# Fitting a minibinder to a YigZ family protein

How can one small protein suit a surface that is both charged and greasy? This site on a YigZ family protein from Aeromicrobium sets a beta strand beside a helix, mixing acidic, basic and hydrophobic side chains. Covering nonpolar groups is generally favorable, but any charge stripped of water needs a new partner.

The target sequence is: MRSYRTLGVAVGGEAQAEIEVKRSRFLACLRRVESEDDARSAIEEIRGRHRDARHHCTAFVIGPRGDLQRSNDDGEPSGTAGRPMLEVLNGHGLSDVVAVVTRWFGGTLLGAGGLVRAYGDATSAALDIAGTRERRLLEVVRVRVPMNEAGSMEHRLRQAGEVIDAHYDERVTYRVATTDADGLTRDIAAWSAGTVQAESVGSLWRDLGA

The starting minibinder, 66 residues long, is: MTEYDRILARLAEKYDILSAEVTPSPDGEHKYRTVNARKKGFPGDPDIRIRFRIRTKLVEADARAN

Co-folded model of the target and the binder:
């Protein structure tokens, strides 16, 4: 797995849309989260914002592979709310997102088919407000150089990848995120005529695009 | 292209946009947009009204440090 899609907001960000169908109101809140605990906390927060509604139906997908998925109909007929919401998230290939749709009954029954469509449409509308974004898995390379060589190395590292941090002591230690740790390691060796060795030290996820 | 224009373009992939209105929120800090829409490919479904906000400025907090 080298990429996945998520909600088009910063982590912890939220997008909302309300739809009205036969006078019933469906307020969809989509939030970008990074864990099941954060998803469940978001659900309780949003439920608390709308205590006058009888239904706060939910769906969430967590993890770069989307392996953790949950939904809840919260008093709606089984399969009419959480499942359609989850299907919208999965249909867009999204992860690290929680959807909460709050419903106020409008006096006209929609039937099970109508509920399925309304919950899906509300979720879809909020997603259209937020957009989506891609995340890419980057490799992290650690580079240690003498202080007198740091300026030229840093310049090259910033052109080749994302310098995450630098620690300044008798040596300067950089951590650099890159799409190609092997290639960067070879480049560092070439740039230093073999006197500087790079070490792969992990990975991290970064949002792509503007 | 404005954020509103991008949102409408995404909606137009799924819906025929029948009308769109803009009103300020009561506190003046947001613009409410209401779009009346017809879902493409589902002629038997009722038209829907989509209401959303376009915020003028946001400062987003970091997610939990965990």
């Amino acid at each position: 797995m080298r990429s996945y899609r998520t909600l088009g907001v910063a982590v912890g960000g939220e997008a909302q849309a309300e739809i009205e169908v036969k006078r019933s109101r469906f307020l969809a809140c989509l939030r970008r989260v990074e864990s099941e605990d954060d998803a469940r906390s978001a659900i309780e927060e949003i439920r608390g914002r709308h205590r006058d509604a009888r239904h706060h139906c939910t769906a969430f997908v967590i993890g770069p592979r989307g392996d953790l998925q949950r939904s809840n109909d919260d008093g709606e007929p089984s399969g009419t709310a959480g499942r359609p919401m989850l299907e919208v998230l999965n249909g867009h290939g999204l992860s690290d997102v929680v959807a909460v749709v709050t419903r106020w009954f409008g006096g006209t029954l929609l039937g099970a088919g109508g509920l399925v469509r309304a919950y899906g449409d509300a979720t879809s509308a909020a997603l259209d407000i937020a957009g989506t974004r891609e995340r890419r898995l980057l490799e992290v390379v650690r580079v240690r150089v003498p202080m007198n060589e740091a300026g030229s190395m840093e310049h090259r590292l910033r052109q080749a990848g994302e310098v995450i941090d630098a620690h300044y002591d008798e040596r300067v230690t950089y951590r650099v995120a890159t799409t190609d740790a092997d290639g960067l390691t070879r480049d560092i060796a070439a740039w230093s005529a073999g006197t500087v060795q790079a070490e792969s030290v992990g990975s991290l996820w970064r949002d792509l695009g503007a | 292209m404005t954020e509103y224009d991008r949102i409408l373009a995404r909606l137009a992939e799924k819906y025929d946009i029948l009308s769109a209105e803009v009103t300020p929120s009561p506190d003046g800090e947001h613009k409410y947009r209401t779009v009346n829409a017809r879902k493409k490919g589902f002629p038997g479904d009722p038209d829907i009204r989509i209401r959303f906000r376009i915020r003028t400025k946001l400062v987003e907090a970091d997610a939990r440090a965990n």

All structures and outcomes here come from computation, and none from experiment. Each round makes one or more swaps in the parent, meaning the best binder so far.

## 1. R49K and I50K

Is the R49K, I50K variant predicted to bind more tightly or more loosely than the parent? More loosely, and it cannot be placed reliably on the target.

Both positions lie in the binder's third strand. In the parent, R49 makes a backbone hydrogen bond and a salt bridge with target E20, while I50 rests against target I19 and A125. R49K preserves the charge, so the likelier culprit is the lysine at 50, facing a nonpolar patch. The parent stays.

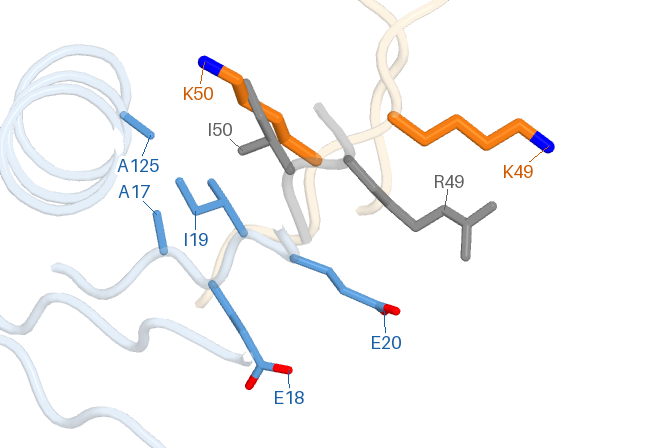
R49K and I50K near target E18, I19, E20 and A125, with old side chains gray, new ones orange and target residues blue. The close-ups each come from a single predicted structure, whose polar contacts are dashed; the discussion ignores those that don't recur across predictions.

## 2. I48A and R53F

Do I48A and R53F make the binder stickier? Yes, it is predicted to be stickier, and both swaps carry forward.

In the third strand, R53 only grazes target Q16. F53 forms a backbone hydrogen bond with it and lies against target Q16, E18 and L27, while A48 gives up only faint contacts. The pose shifts, and binder Y15 gains a hydrogen bond to target D128. Longer strand pairing, covered by an aromatic ring, is a plausible explanation, though neither swap is tested alone.

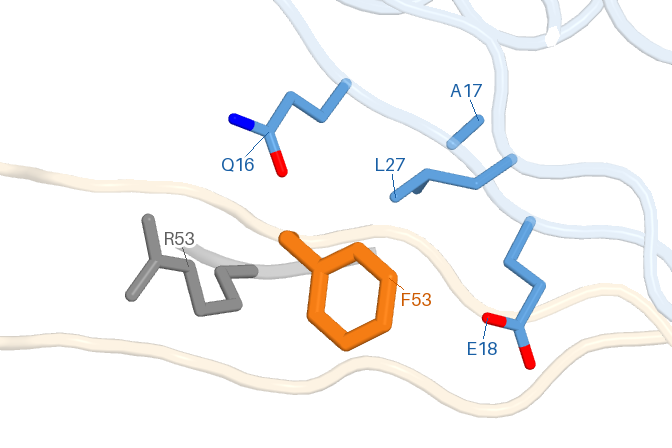
R53F beside target Q16, A17, E18 and L27.

## 3. I7M, R51N and F53Y

True or false: I7M, R51N and F53Y strengthen binding. False; predicted binding weakens.

M7, in the binder's first helix, leans on target I129, but the binder adopts a different pose. N51 loses arginine's backbone bond and salt bridge to target E18, and Y53 loses the backbone bond to target Q16. Side chains can thus influence whether backbones pair, and the lost pairing probably outweighs the new helix contact.

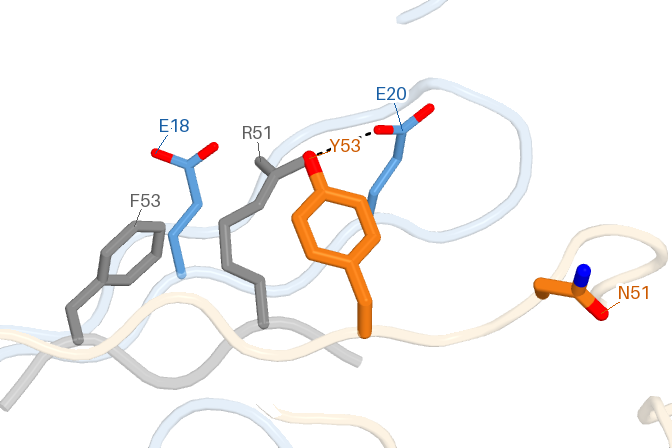
F53Y and R51N near target E18 and E20, with the parent laid onto the variant's pose.

## 4. A37V

Does A37V improve recognition of the target? No, modelled recognition worsens.

Neither alanine nor valine keeps a steady hold on the target from this spot in the second strand, and binder I7 even gains contact with target I129. The contacts do not explain the loss.

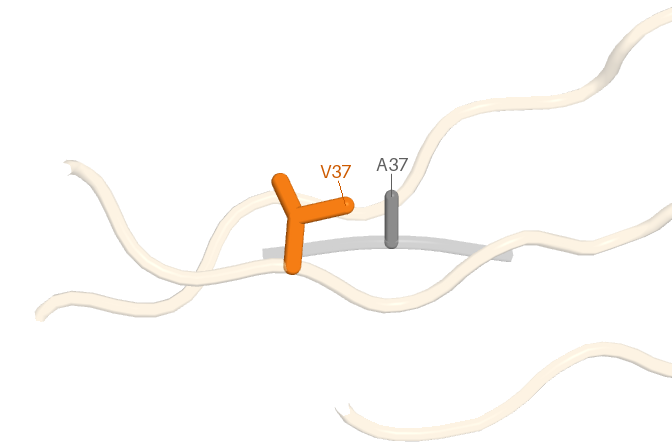
A37V, with no target residue near enough to draw.

## 5. L11S and Y15S

Where does the L11S, Y15S variant land relative to the parent? Far below it in predicted binding, with no dependable pose.

The parent's L11, in the first helix, covers target D128 and I129. Y15, in the first strand, lies against that same aspartate and hydrogen bonds to it. Two small, polar serines probably leave this surface uncovered and may also loosen the binder's own fold.

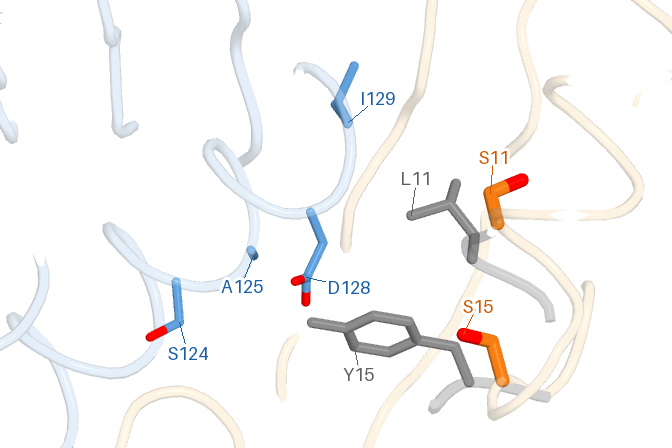
L11S and Y15S, laid onto the parent's pose, near target S124, A125, D128 and I129.

## 6. R49T and F52I

Should we expect tighter or looser binding with R49T and F52I? Looser, according to the prediction.

The ring of F52, in the third strand, spans target A17, A125 and I129, touching both strand and helix. In a shifted pose, I52 meets target I19 instead, and T49 loses the backbone bond to target E20. A new salt bridge from binder D47 to target K22 apparently cannot compensate.

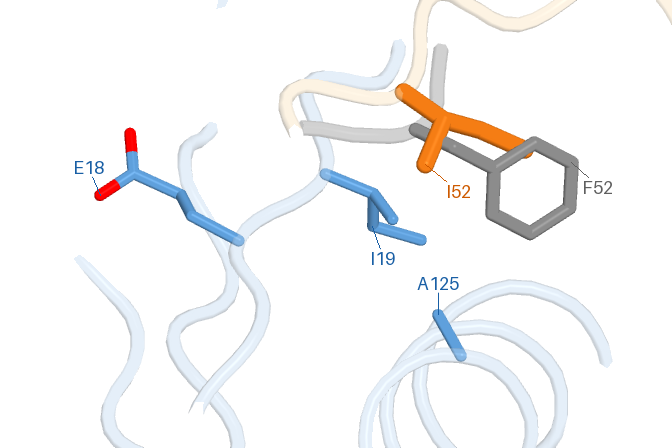
F52I near target E18, I19 and A125, with the parent laid onto the variant's pose.

## 7. D47P and R51E

Is the binder stickier with D47P and R51E? No, it is computed to be far less sticky, and its placement becomes uncertain.

Loop residue D47 only skims the target, whereas R51 holds target E18 by both backbone and charge. Glutamate would turn that attraction into repulsion, and proline may constrain the loop leading into the strand. Either could contribute.

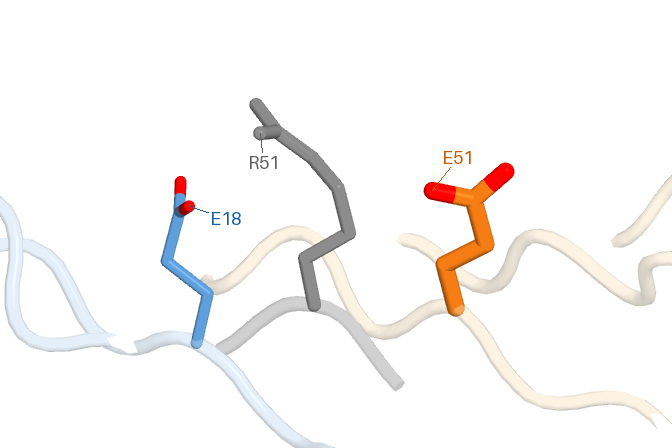
R51E, laid onto the parent's pose, opposite target E18.

## 8. L11W, F52H and I54M

True or false: L11W, F52H and I54M tighten the complex. False; predicted binding is much weaker, and no trustworthy pose emerges.

All three parent residues meet target I129, though I54 does so only lightly. Tryptophan may crowd this cluster, and histidine puts a polar ring where phenylalanine covers nonpolar target side chains. The effects cannot be separated here.

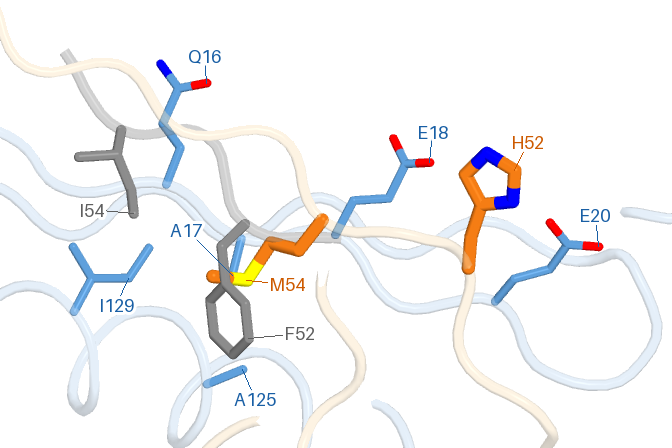
F52H and I54M, laid onto the parent's pose, near target A17, E18, A125 and I129.

## 9. R55P

Does R55P give better recognition of the target? Yes, predicted recognition improves, and this variant becomes the parent.

Neither residue makes a lasting target contact from this position late in the third strand, but binder Y32 gains a hydrogen bond to target Q16. The benefit seems indirect. Proline restricts backbone rotation and may steady the neighboring stretch of interface.

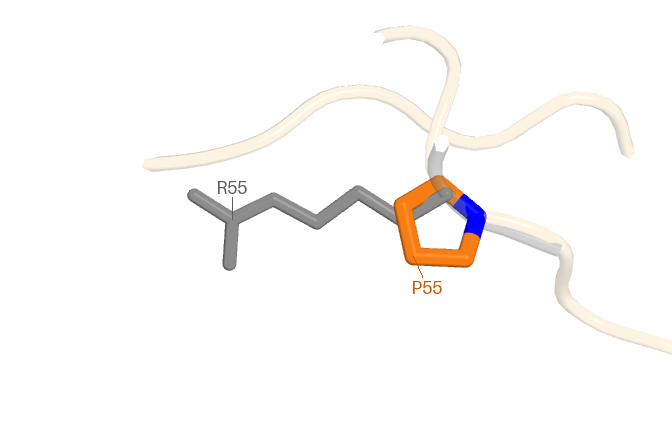
R55P, with no target residue within drawing range.

## 10. Y4F and F52P

Where do Y4F and F52P leave the binder relative to the parent? Far below it in the prediction, without a settled pose.

Y4, in the first helix, has no regular target contact, so suspicion falls on position 52. Proline removes the ring that covers target A17, A125 and I129. It also lacks a backbone NH, which probably matters more here, amid the paired strand, than farther along at 55.

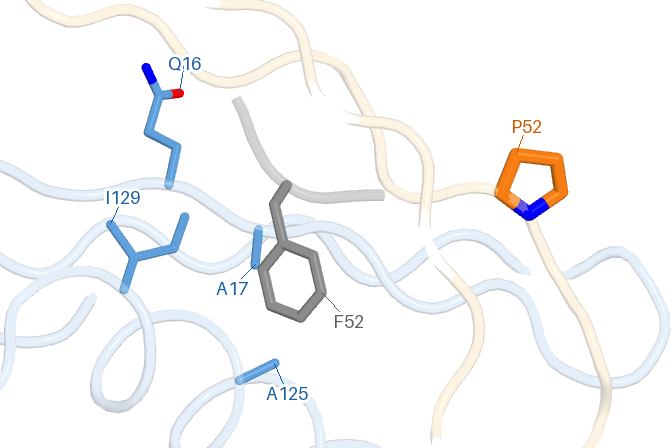
F52P, laid onto the parent's pose, near target Q16, A17, A125 and I129.

## 11. L11H, Y15V and A48K

Does the L11H, Y15V, A48K variant bind more tightly or more loosely? Much more loosely, as modelled.

H11 adds a hydrogen bond to target D128, but V15 and binder K14 both let go of that aspartate. K48 forms a salt bridge with target D121 while sitting close to the like charge of target R117. That repulsion and the lost contacts may cost more than the new polar bonds return.

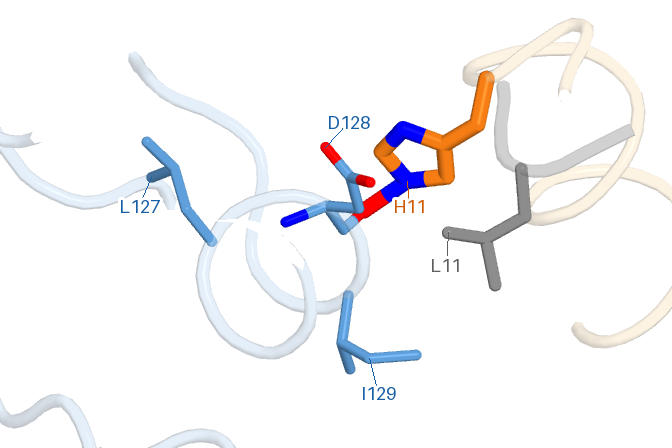
L11H near target L127, D128 and I129, with the parent laid onto the variant's pose.

## 12. Y15V and D45Q

Do Y15V and D45Q add stickiness? No, the binder is predicted to be about equally sticky, so the parent stays.

Valine again loses tyrosine's hydrogen bond and packing with target D128, while Q45, in a loop, just brushes target R117. Unless Q45 compensates, the tyrosine is dispensable here, which points toward the other swaps in rounds 5 and 11.

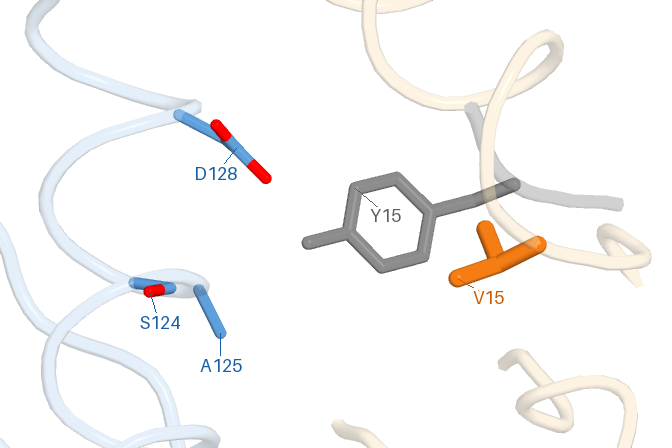
Y15V beside target S124, A125 and D128.

## 13. R10Q and K14N

True or false: R10Q and K14N strengthen binding. False; computed binding gets weaker.

From the first helix, R10 hydrogen bonds to the backbone of target D128 and I129, and K14 forms a salt bridge with that aspartate. Q10 keeps only the bond to target D128, and N14 has no steady contact. Long, positive side chains appear to suit this acidic end of the target helix.

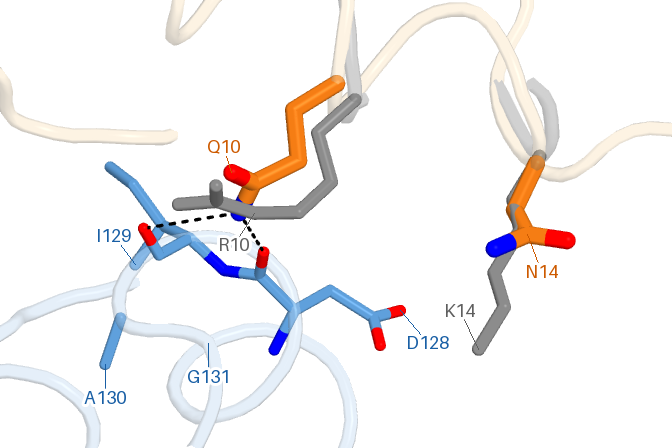
R10Q and K14N near target D128, I129, A130 and G131.

## 14. Y15N, D47W and I50F

Do Y15N, D47W and I50F improve recognition? No; predicted recognition is about the same, and the swaps are not kept.

W47 spreads over target V21, G114, R117 and A118 and hydrogen bonds to target D121. F50 keeps isoleucine's contact with target I19 and also reaches target D121 and A125. N15, however, loses target D128. Gains and losses may cancel, and a broader footprint need not be a better one.

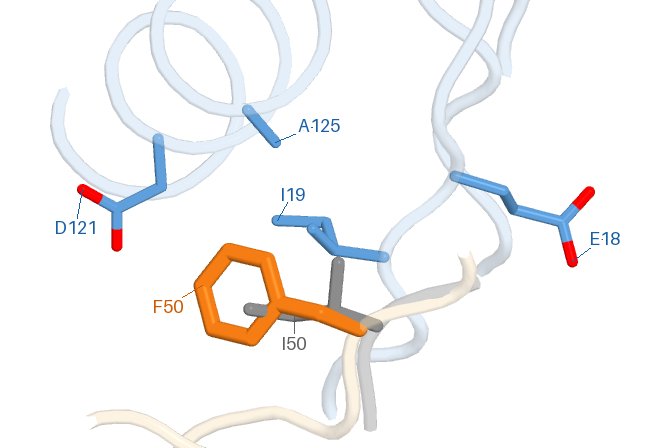
I50F beside target E18, I19, D121 and A125.

## 15. K31N, Y32I and R33L

Where does the K31N, Y32I, R33L variant land? Far above the parent in predicted binding, and all three swaps carry forward.

None of these new second-strand residues holds the target steadily, and Y32's hydrogen bond to target Q16 disappears. Contacts rearrange elsewhere, with binder Y15 now bonding to and resting on target D121. This hardly explains so large a gain. The swaps may alter how the binder's sheet supports the interface, but their separate contributions are unknown.

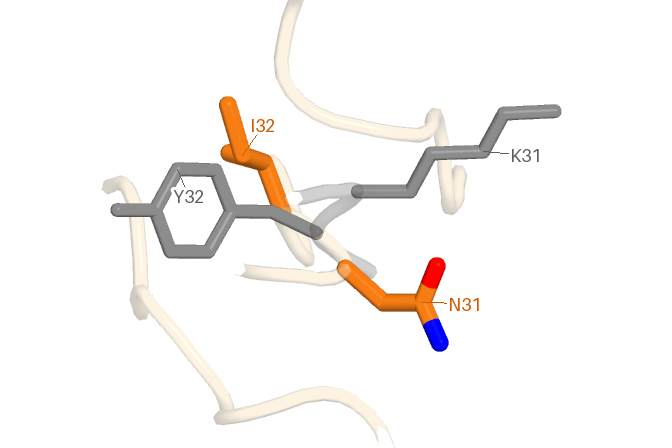
Y32I and K31N, with the parent laid onto the variant's pose and no target residue close enough to show.

## 16. R10S, F42W and I50W

Is binding expected to be tighter or looser with R10S, F42W and I50W? Looser.

S10 gives up arginine's hydrogen bond and packing with target D128. Loop residue W42 keeps target R117 and adds target D121, while W50, for all its bulk, still rests only on target I19. The pose shifts and binder Y15 leaves target D121. Losing R10 may be part of the cost, as in round 13.

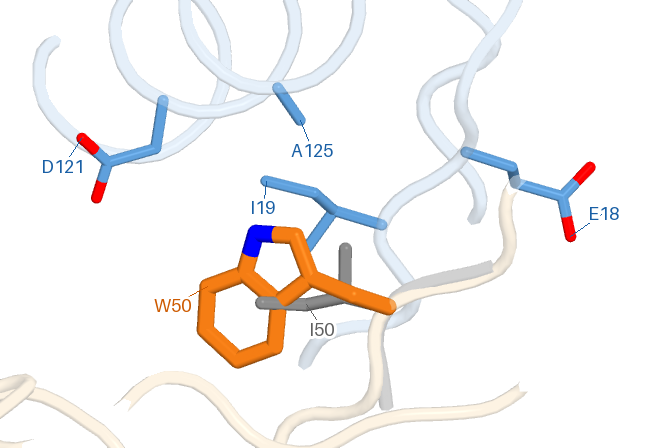
I50W beside target E18, I19, D121 and A125.

## 17. E3I and K39R

Do E3I and K39R make the binder stickier? Yes, stickier by prediction, and both swaps are kept.

In the first helix, I3 merely grazes target I129, as glutamate does. In the second strand, R39 retains lysine's packing on target R117 and salt bridge with target D121. Arginine may offer better bonding geometry, or isoleucine may suit its nonpolar neighbor, but the unchanged contacts cannot tell us.

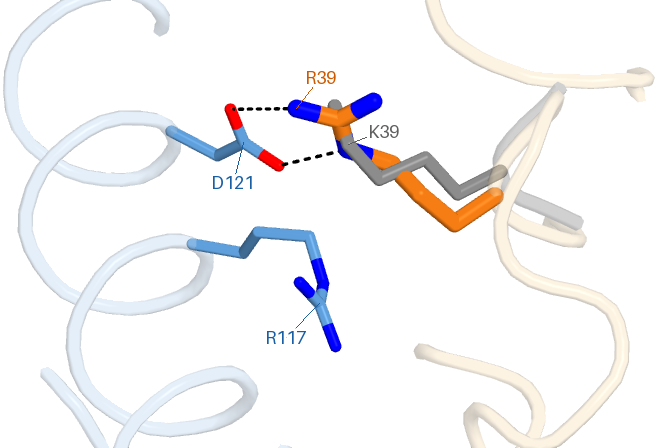
K39R beside target R117 and D121.

## 18. R51Y

True or false: R51Y strengthens binding. False; predicted binding is essentially unchanged, and the parent stays.

Tyrosine trades the salt bridge with target E18 for packing against it, and the backbone hydrogen bond survives. Positive charge therefore seems optional at 51, provided the strands still pair.

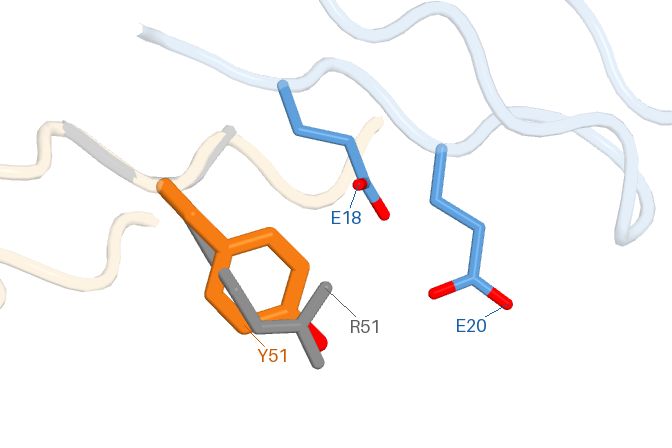
R51Y opposite target E18 and E20.

## What this target wants

The best design comes from round 17 and is predicted to bind far better than the start, with a confidently modelled interface. It carries E3I, K31N, Y32I, R33L, K39R, I48A, R53F and R55P.

Its sequence is: MTIYDRILARLAEKYDILSAEVTPSPDGEHNILTVNARRKGFPGDPDARIRFFIPTKLVEADARAN

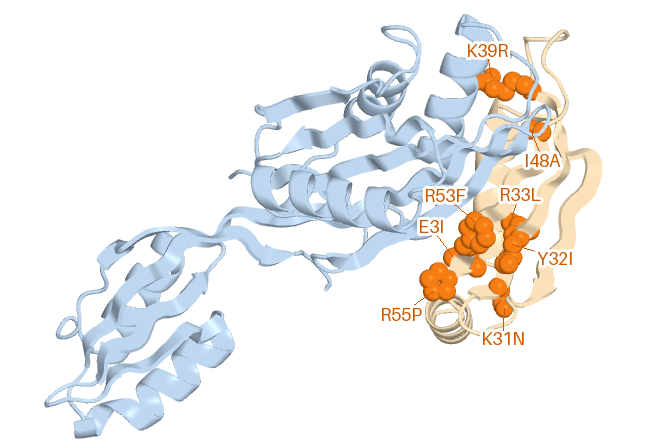
The whole complex, with the target pale blue, the binder pale orange and side chains that differ from the start as orange spheres.

The predictions favor a binder strand whose positions 49, 51 and 53 pair backbone to backbone with target E20, E18 and Q16. Nonpolar side chains accompany that pairing: I50 on target I19, F52 on target A125 and I129, and F53 across target Q16 to E18. Position 51 accepts arginine or tyrosine.

Along the target helix, they favor long, positive side chains at binder positions 10, 14 and 39, facing target D128 and D121. Leucine looks safest at 11, although it is never swapped alone, while Y15 appears replaceable where tested. Away from direct contact, they favor A37 over valine, P55, and the trio N31, I32 and L33.

The changes to avoid, judged mostly from combined swaps, are lysine at 50, glutamate or asparagine at 51, replacement of F52, and short, neutral side chains at 10 and 14. Variants that add tryptophan bring no predicted gain, even when they touch more of the target.